User: How does this nanobody sit on its target, a GIY-YIG nuclease family protein from Alphaproteobacteria?

Starting design: QVQLVETGGGLVQAGGSLRLSCVASGGTFLILFTGWFRQAPGKERDFVAGIARRRGRTYYQDSVKGRFTISRDNAKNTVYLQMNSLKPEDTAVYYCKAVVVDEGGPGVFYDVWGRGTLVTVSS

Target: MIVFTENYTELPAVPGAYILIVDLAEKTVLTIRKFQGTVLEPGRYAYFGSARGPGGIKARCRRHLRKDKKLHWHIDHLTTRASSLGVAAYPGGNECQLASSLLADTTSEIPVPGFGSSDCKTCKSHLFRISAKTDIENIVRINDDITPKAG

Predicted structure:
């Protein structure tokens, strides 16, 4: 079973996908030009990302888990403000395919259309607002590229 | 414990082809991803190509796309790297790597590496 971790040393240094679970305790205003003035309400958010560069998932998510960074990526506006932040790794996975499972889930919301999905032709967003009770690992399991079918 | 053994390295002229094999054997661990990395003298070990467990999704470093093909044979627990149109800059020790979780465990990943196989591409 894949679990969310705050410890980057537990993450694999291979390409693939990952899911960030970001808890925001306070309203967060996005100062990103594309989404200027958008307000994220307090709550739990799931972000679907990919890592194809040097160091793979481990290196990419090590940066996401740091609070002391300049705001370069859209997701930095959330991760630097997070009251809680966790990462689930999907070695060899595809973030668009994982996100599509959550798009089909009627209990999730898309607060910022187009967020994190500029390279994806099929997803409305890679950022979702979800319930604290949402079992996101179970929801995405059918579309992940690593979990064996349950026998 | 999972063990990985690479074969197929050797000397080849530029423009030639080699096929590397990575055979997995051992215990009851779950292999989630198998990849090839390479290390040229004086350089860090770099990702080359990889394949995911469930649906066989593949990944390639940009410098090898169109020339290298990763594939697998589950019946033989083997992952292959077909290397075509080889260039002198492909010269390196090629390592197989598996990302593993313990069967039934808490989902902590760990890496298993092979010993490596040398590929030399002469000009």
């Amino acid at each position: 079973m894949i679990v969310f971790t705050e410890n980057y040393t537990e993450l694999p240094a291979v390409p693939g996908a990952y899911i960030l679970i970001v808890d925001l305790a306070e309203k967060t205003v996005l100062t990103i030009r594309k989404f200027q003035g958008t307000v994220l309400e307090p709550g739990r958010y799931a972000y679907f990302g990919s890592a194809r560069g040097p160091g793979g998932i481990k290196a990419r998510c090590r940066r996401h888990l740091r609070k002391d960074k300049k705001l370069h990526w859209h997701i930095d506006h959330l991760t630097t403000r997070a009251s809680s932040l966790g990462v689930a790794a999907y070695p060899g996975g595809n973030e668009c395919q994982l996100a599509s499972s959550l798009l089909a889930d009627t209990t999730s919301e898309i607060p910022v259309p187009g967020f994190g999905s500029s390279d994806c032709k099929t997803c409305k967003s890679h950022l979702f607002r979800i319930s604290a009770k949402t079992d996101i690992e179970n929801i995405v399991r059918i579309n992940d590229d690593i979990t064996p079918k349950a026998g | 414990q999972v063990q990985l053994v690479e074969t197929g390295g050797g000397l080849v002229q530029a423009g030639g082809s080699l096929r590397l094999s990575c055979v997995a054997s051992g215990g009851t661990f779950l292999i989630l991803f198998t990849g090839w990395f390479r290390q040229a003298p004086g350089k860090e070990r770099d990702f080359v190509a990889g394949i995911a467990r469930r649906r066989g999704r593949t990944y390639y470093q940009d410098s090898v796309k169109g020339r290298f093909t990763i594939s697998r044979d589950n019946a033989k627990n083997t992952v292959y790297l077909q290397m075509n149109s080889l260039k002198p800059e492909d010269t390196a020790v090629y390592y197989c790597k598996a990302v593993v979780v313990d069967e039934g465990g808490p989902g902590v990943f760990y890496d298993v590496w092979g010993r490596g196989t040398l590929v030399t591409v002469s000009s």

Model: The binder's Phe33, Tyr59, Val99 and Phe109 cover a largely nonpolar target patch around Pro12, Val14, Pro15, Pro91 and Gly92. Its CDR2 arginines 54, 55 and 57 meet the acidic stretch containing the target's Asp144 and Asp145. Numbering is sequential along each chain, without an antibody scheme. All structures and binding effects here are computed, not measured.

User: Which way does predicted affinity move with leucine 30 to isoleucine, tyrosine 59 to phenylalanine, glycine 107 to methionine and valine 108 to threonine?

Model: On the target, Leu30 touches Pro148, Tyr59 meets Pro15, Arg52, Gly92 and Gly93, Gly107 grazes Met1, and Val108 has no steady partner. Predicted affinity moves upward, so all four changes carry forward. Phe59 loses the tyrosine's hydrogen bonds, while Met107 lies against the target's Met1 and Ile2 and gains a backbone hydrogen bond. That anchor may help, though no change is isolated.

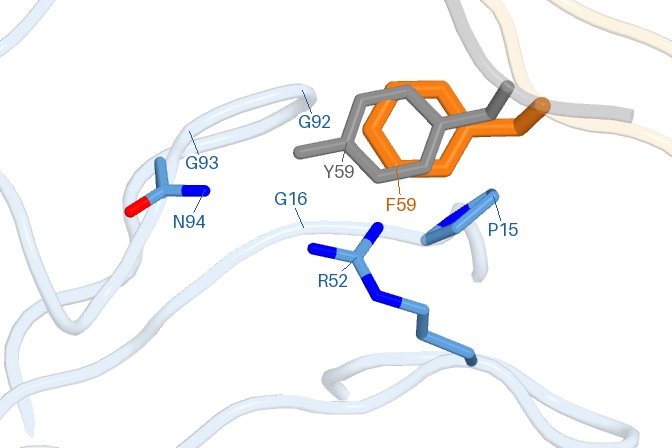
Tyrosine 59 to phenylalanine, with the old side chain gray, the new orange, and target residues including Pro15 and Gly92 blue. Dashes in these pictures mark polar contacts in a single prediction; only those that persist from model to model count as bonds in the text.

User: Describe how a variant with leucine 32 to isoleucine, phenylalanine 33 to tyrosine, arginine 55 to lysine and glycine 105 to asparagine compares.

Model: The old residues respectively touch the target's Ile146, nonpolar patch, Asp145 and, faintly, Met1. Predicted binding is far weaker than for the best design so far. No reliable pose emerges to show why.

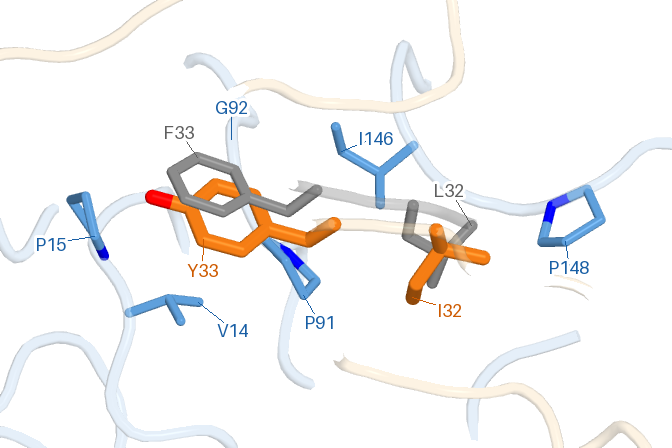
Phenylalanine 33 to tyrosine and leucine 32 to isoleucine, near target Pro91 and Ile146.

User: Does a variant with leucine 32 to methionine, proline 106 to tryptophan, methionine 107 to tyrosine and phenylalanine 109 to histidine retain less predicted affinity?

Model: Leu32 touches the target's Ile146, Pro106 and Met107 its N-terminus, and Phe109 its Pro12, Ala89 and Pro91. Yes, it is predicted to retain far less. The pose shifts: Tyr107 moves to the target's Glu137, and His109 keeps only Pro12. Lost nonpolar packing plausibly contributes.

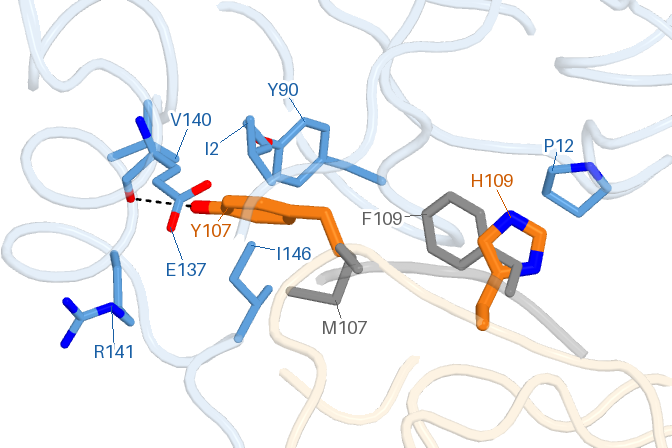
Methionine 107 to tyrosine and phenylalanine 109 to histidine near target Pro12 and Glu137, with the old binder overlaid on the new pose.

User: Is leucine 32 to valine with arginine 57 to isoleucine likely to strengthen binding?

Model: Leu32 touches the target's Ile146, while Arg57 pairs with its Asp145 and hydrogen-bonds to Gly92 and Gln97. No, predicted binding weakens. Val32 keeps Ile146 and adds Pro91, but Ile57 only brushes the arginine's partners, so lost polar bonds may be responsible.

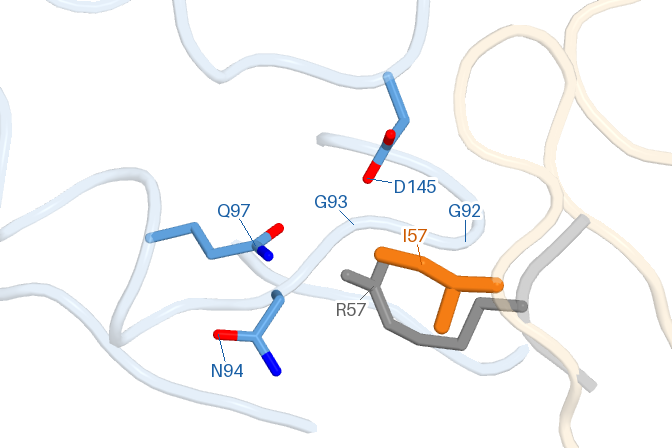
Arginine 57 to isoleucine, near target Gln97 and Asp145.

User: Where does predicted affinity go with phenylalanine 33 to aspartate, arginine 57 to serine, phenylalanine 59 to tyrosine and methionine 107 to serine?

Model: Both phenylalanines cover the target's nonpolar patch, Arg57 reaches its Asp145, and Met107 holds its N-terminus. Predicted affinity falls steeply, with no dependable pose. Burying aspartate's charge is one possible cost among several.

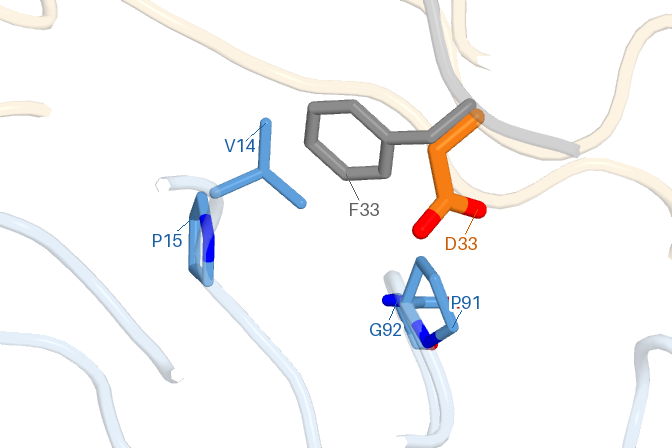
Phenylalanine 33 to aspartate, overlaid on the earlier pose near target Val14 and Pro91.

User: How does isoleucine 30 to leucine with phenylalanine 109 to alanine compare?

Model: Ile30 touches the target's Pro148, and Phe109 its Pro12, Ala89 and Pro91. Modelled binding is far weaker, and the pose is uncertain. Since Leu30 merely restores the starting residue, losing the ring is the likelier cause.

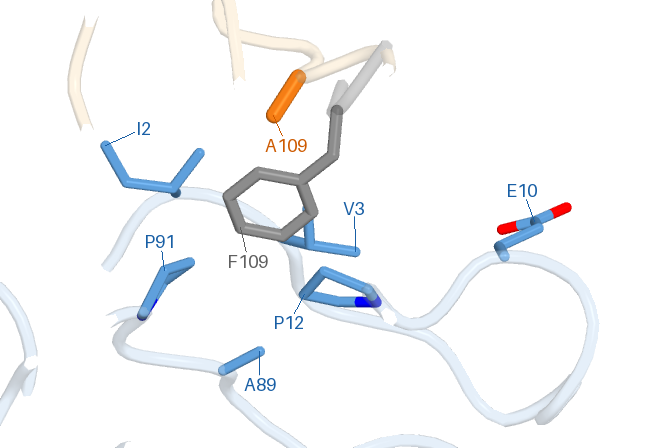
Phenylalanine 109 to alanine, near target Pro12, Ala89 and Pro91.

User: Does valine 101 to isoleucine leave less predicted affinity?

Model: Val101 makes no lasting target contact. No, predicted affinity stays about the same, and the change is not kept. Ile101 also lacks a partner, which probably explains the indifference.

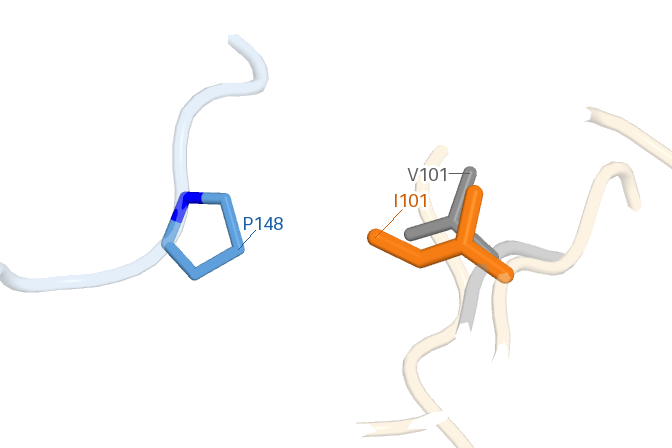
Valine 101 to isoleucine, with target Pro148.

User: Should valine 99 to tyrosine with proline 106 to tyrosine strengthen binding?

Model: Val99 rests on the target's Pro12 and Val14, while Pro106 skims its Met1 and Val3. No, predicted binding is far weaker. There is no trustworthy pose, but tyrosine may be too bulky for position 99.

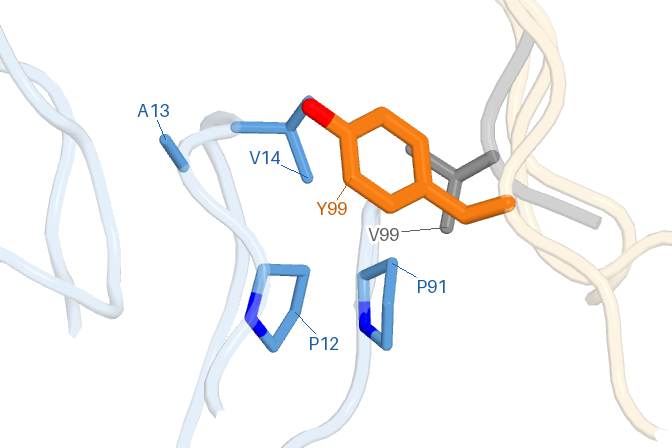
Valine 99 to tyrosine, near target Pro12 and Val14.

User: Which direction does predicted affinity take with leucine 32 to isoleucine and proline 106 to leucine?

Model: Leu32 touches the target's Ile146, and Pro106 brushes its N-terminus. Predicted affinity moves downward. Ile32 adds the target's Pro91 and Leu106 settles against its Val3, so the contacts do not explain the decline.

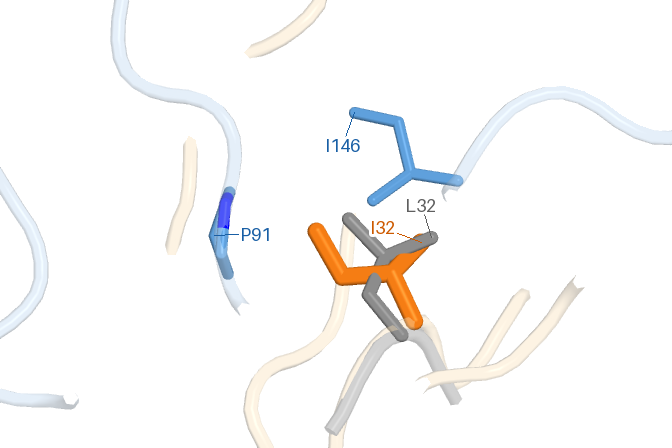
Leucine 32 to isoleucine, near target Pro91 and Ile146.

User: Describe how glycine 105 to lysine compares with the best design so far.

Model: Gly105 just reaches the target's Met1. The variant is predicted to bind more weakly. Lys105 finds no steady partner, and the loop may need glycine's backbone freedom.

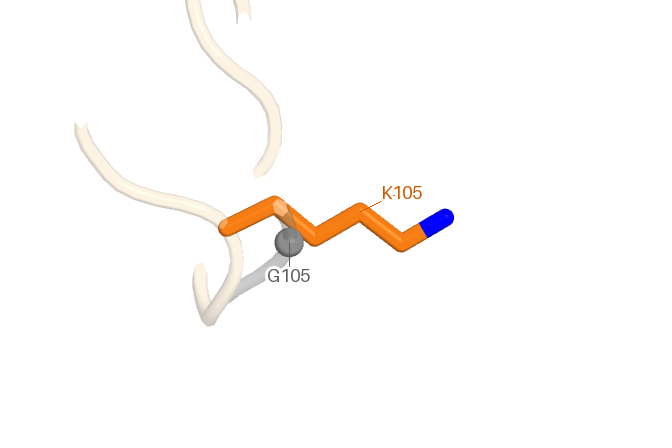
Glycine 105 to lysine, with no target residue close enough to draw.

User: Does the leucine 32 to arginine variant retain less predicted affinity?

Model: Leu32 lies against the target's Ile146. Yes, it is predicted to retain less. Arg32 gains a salt bridge to the target's Asp144, but the binder's Arg55 loses its bridge to Asp145. Another arginine may disturb the existing network.

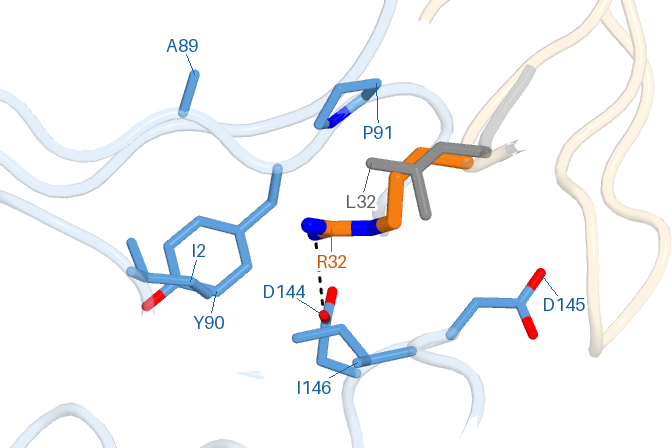
Leucine 32 to arginine, near target Asp144 and Ile146.

User: Are arginine 53 to lysine, phenylalanine 59 to leucine, valine 99 to glutamate and glycine 105 to valine likely to strengthen binding?

Model: Phe59 and Val99 cover the target's nonpolar patch, while Arg53 grazes its Asp145 and Gly105 its Met1. No, predicted binding weakens greatly, without a credible pose. Charge against that patch and loss of glycine could both contribute.

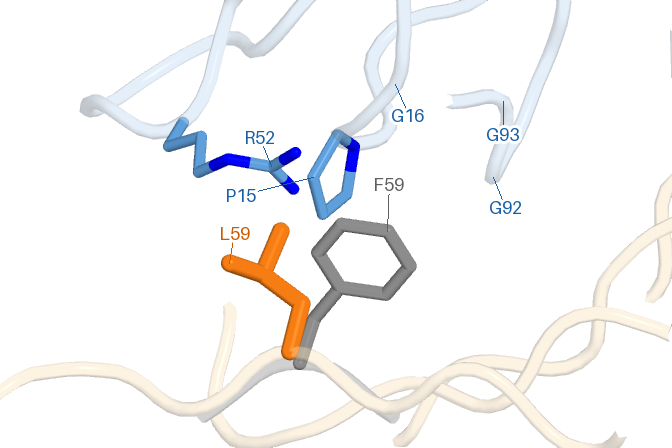
Phenylalanine 59 to leucine, overlaid on the earlier pose near target Pro15 and Gly92.

User: Which way does predicted affinity move with aspartate 102 to proline and glycine 104 to serine?

Model: Neither old residue steadily touches the target. Predicted affinity moves upward, and both changes carry forward. The new residues also lack partners, so contacts offer no explanation, though a stiffer CDR3 might.

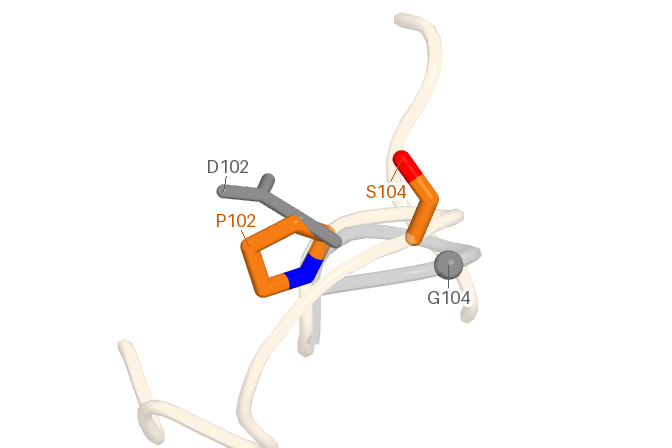
Aspartate 102 to proline and glycine 104 to serine, with no target residue close enough to draw.

User: How does glutamate 103 to proline compare with that design?

Model: Glu103 has no stable target contact. The variant is predicted to bind more tightly and becomes the best design so far. Pro103 has no partner either, but the binder's Gly105 gains a backbone hydrogen bond to the target's Met1. Proline restricts the backbone and may hold the loop in a suitable shape.

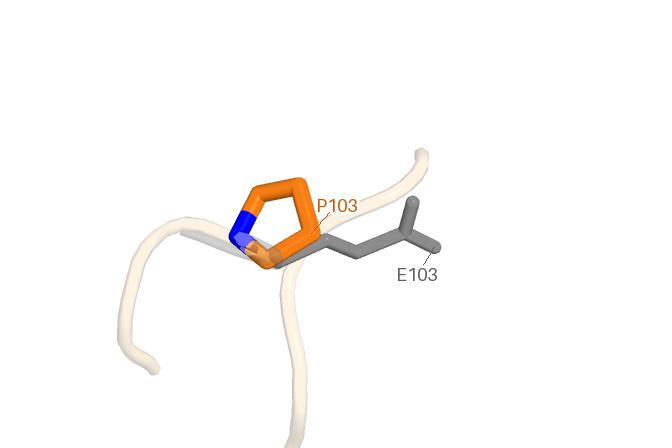
Glutamate 103 to proline, with no target residue close enough to draw.

User: Does leucine 32 to arginine with phenylalanine 33 to tyrosine leave less predicted affinity?

Model: Leu32 touches the target's Ile146, and Phe33 its nonpolar patch. Yes, far less is predicted. Tyr33 keeps the ring's contacts and Arg32 pairs with the target's Asp144, but the binder's Arg54 loses that salt bridge and hydrogen bonds to the target backbone. The arginines may compete, and tyrosine's hydroxyl may add a penalty.

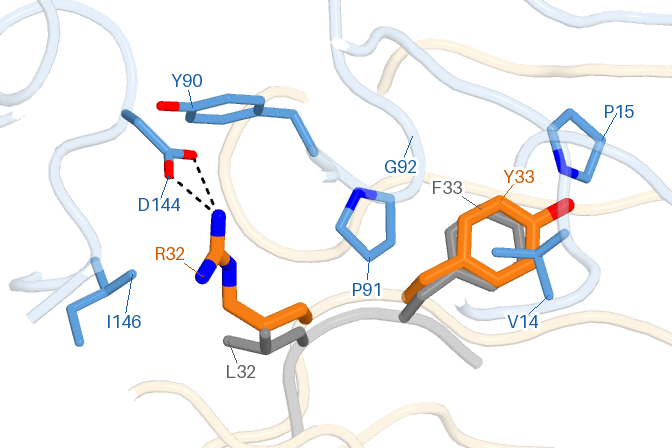
Leucine 32 to arginine and phenylalanine 33 to tyrosine, near target Pro91 and Asp144.

User: Is phenylalanine 33 to aspartate with arginine 53 to serine likely to strengthen binding?

Model: Phe33 covers the target's nonpolar patch, while Arg53 only skims its Asp145, Ile146 and Pro148. No, predicted binding is far weaker. The pose is unresolved, but charge on a nonpolar surface is again a suspect.

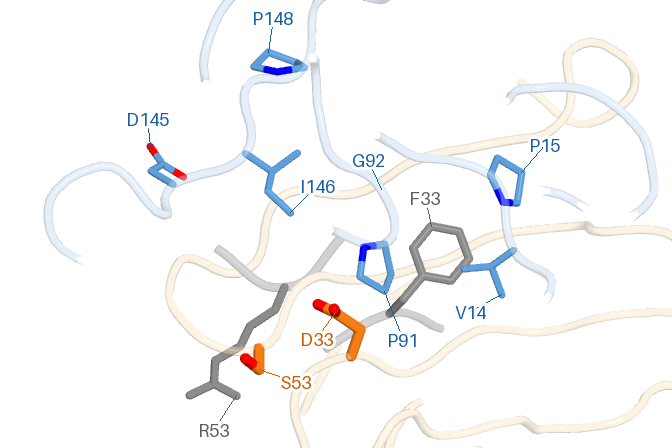
Phenylalanine 33 to aspartate and arginine 53 to serine, near target Val14 and Asp145.

User: Where does predicted affinity go with phenylalanine 33 to isoleucine?

Model: Phe33 touches the target's Val14, Pro15, Pro91 and Gly92. Predicted affinity roughly stays put, and phenylalanine is kept. Ile33 holds only Val14, while the binder's Leu32 picks up Pro91. Nonpolar character may matter more here than aromaticity.

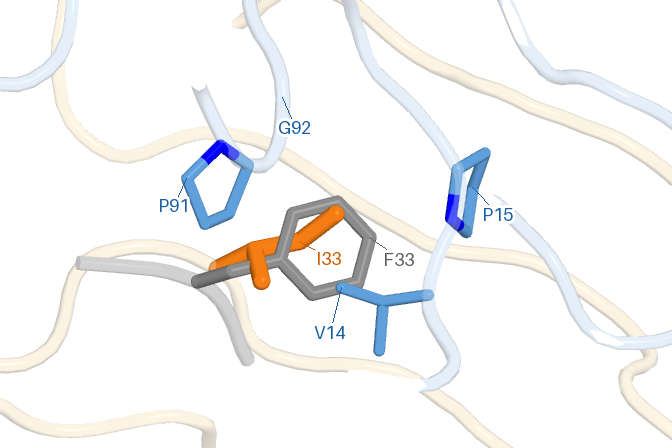
Phenylalanine 33 to isoleucine, near target Val14 and Pro91.

User: Which design is best overall, and what does this target want?

Model: The best carries Ile30, Phe59, Pro102, Pro103, Ser104, Met107 and Thr108, and is predicted to bind far better than the start.

Its sequence is: QVQLVETGGGLVQAGGSLRLSCVASGGTFIILFTGWFRQAPGKERDFVAGIARRRGRTFYQDSVKGRFTISRDNAKNTVYLQMNSLKPEDTAVYYCKAVVVPPSGPMTFYDVWGRGTLVTVSS

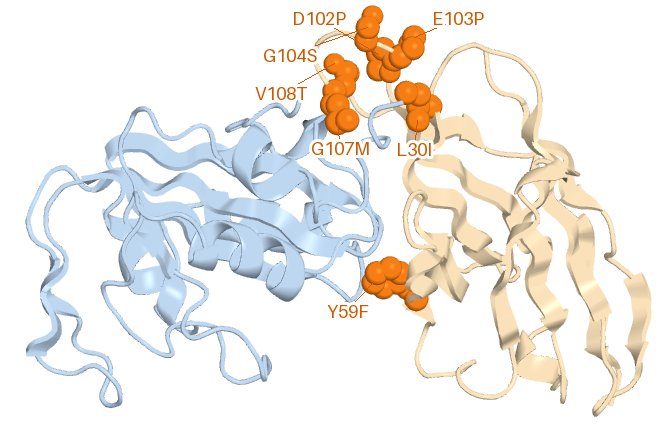
The final complex, with the target pale blue, the binder pale orange and changed side chains as orange spheres.

The predictions favor nonpolar side chains on the target's proline-rich patch: phenylalanine or isoleucine at binder position 33, phenylalanine at 59 and 109, and compact valine at 99. They also favor Leu32 against the target's Ile146, and arginines 54, 55 and 57 around its acidic stretch. In CDR3, they favor Gly105 and Met107 bonding to the backbone of the target's Met1, with prolines 102 and 103 probably shaping the loop.

They disfavor arginine at 32 and lysine at 105. Variants with several changes also suggest avoiding charge at 33 or 99, tyrosine at either, and loss of Arg57 or Phe109.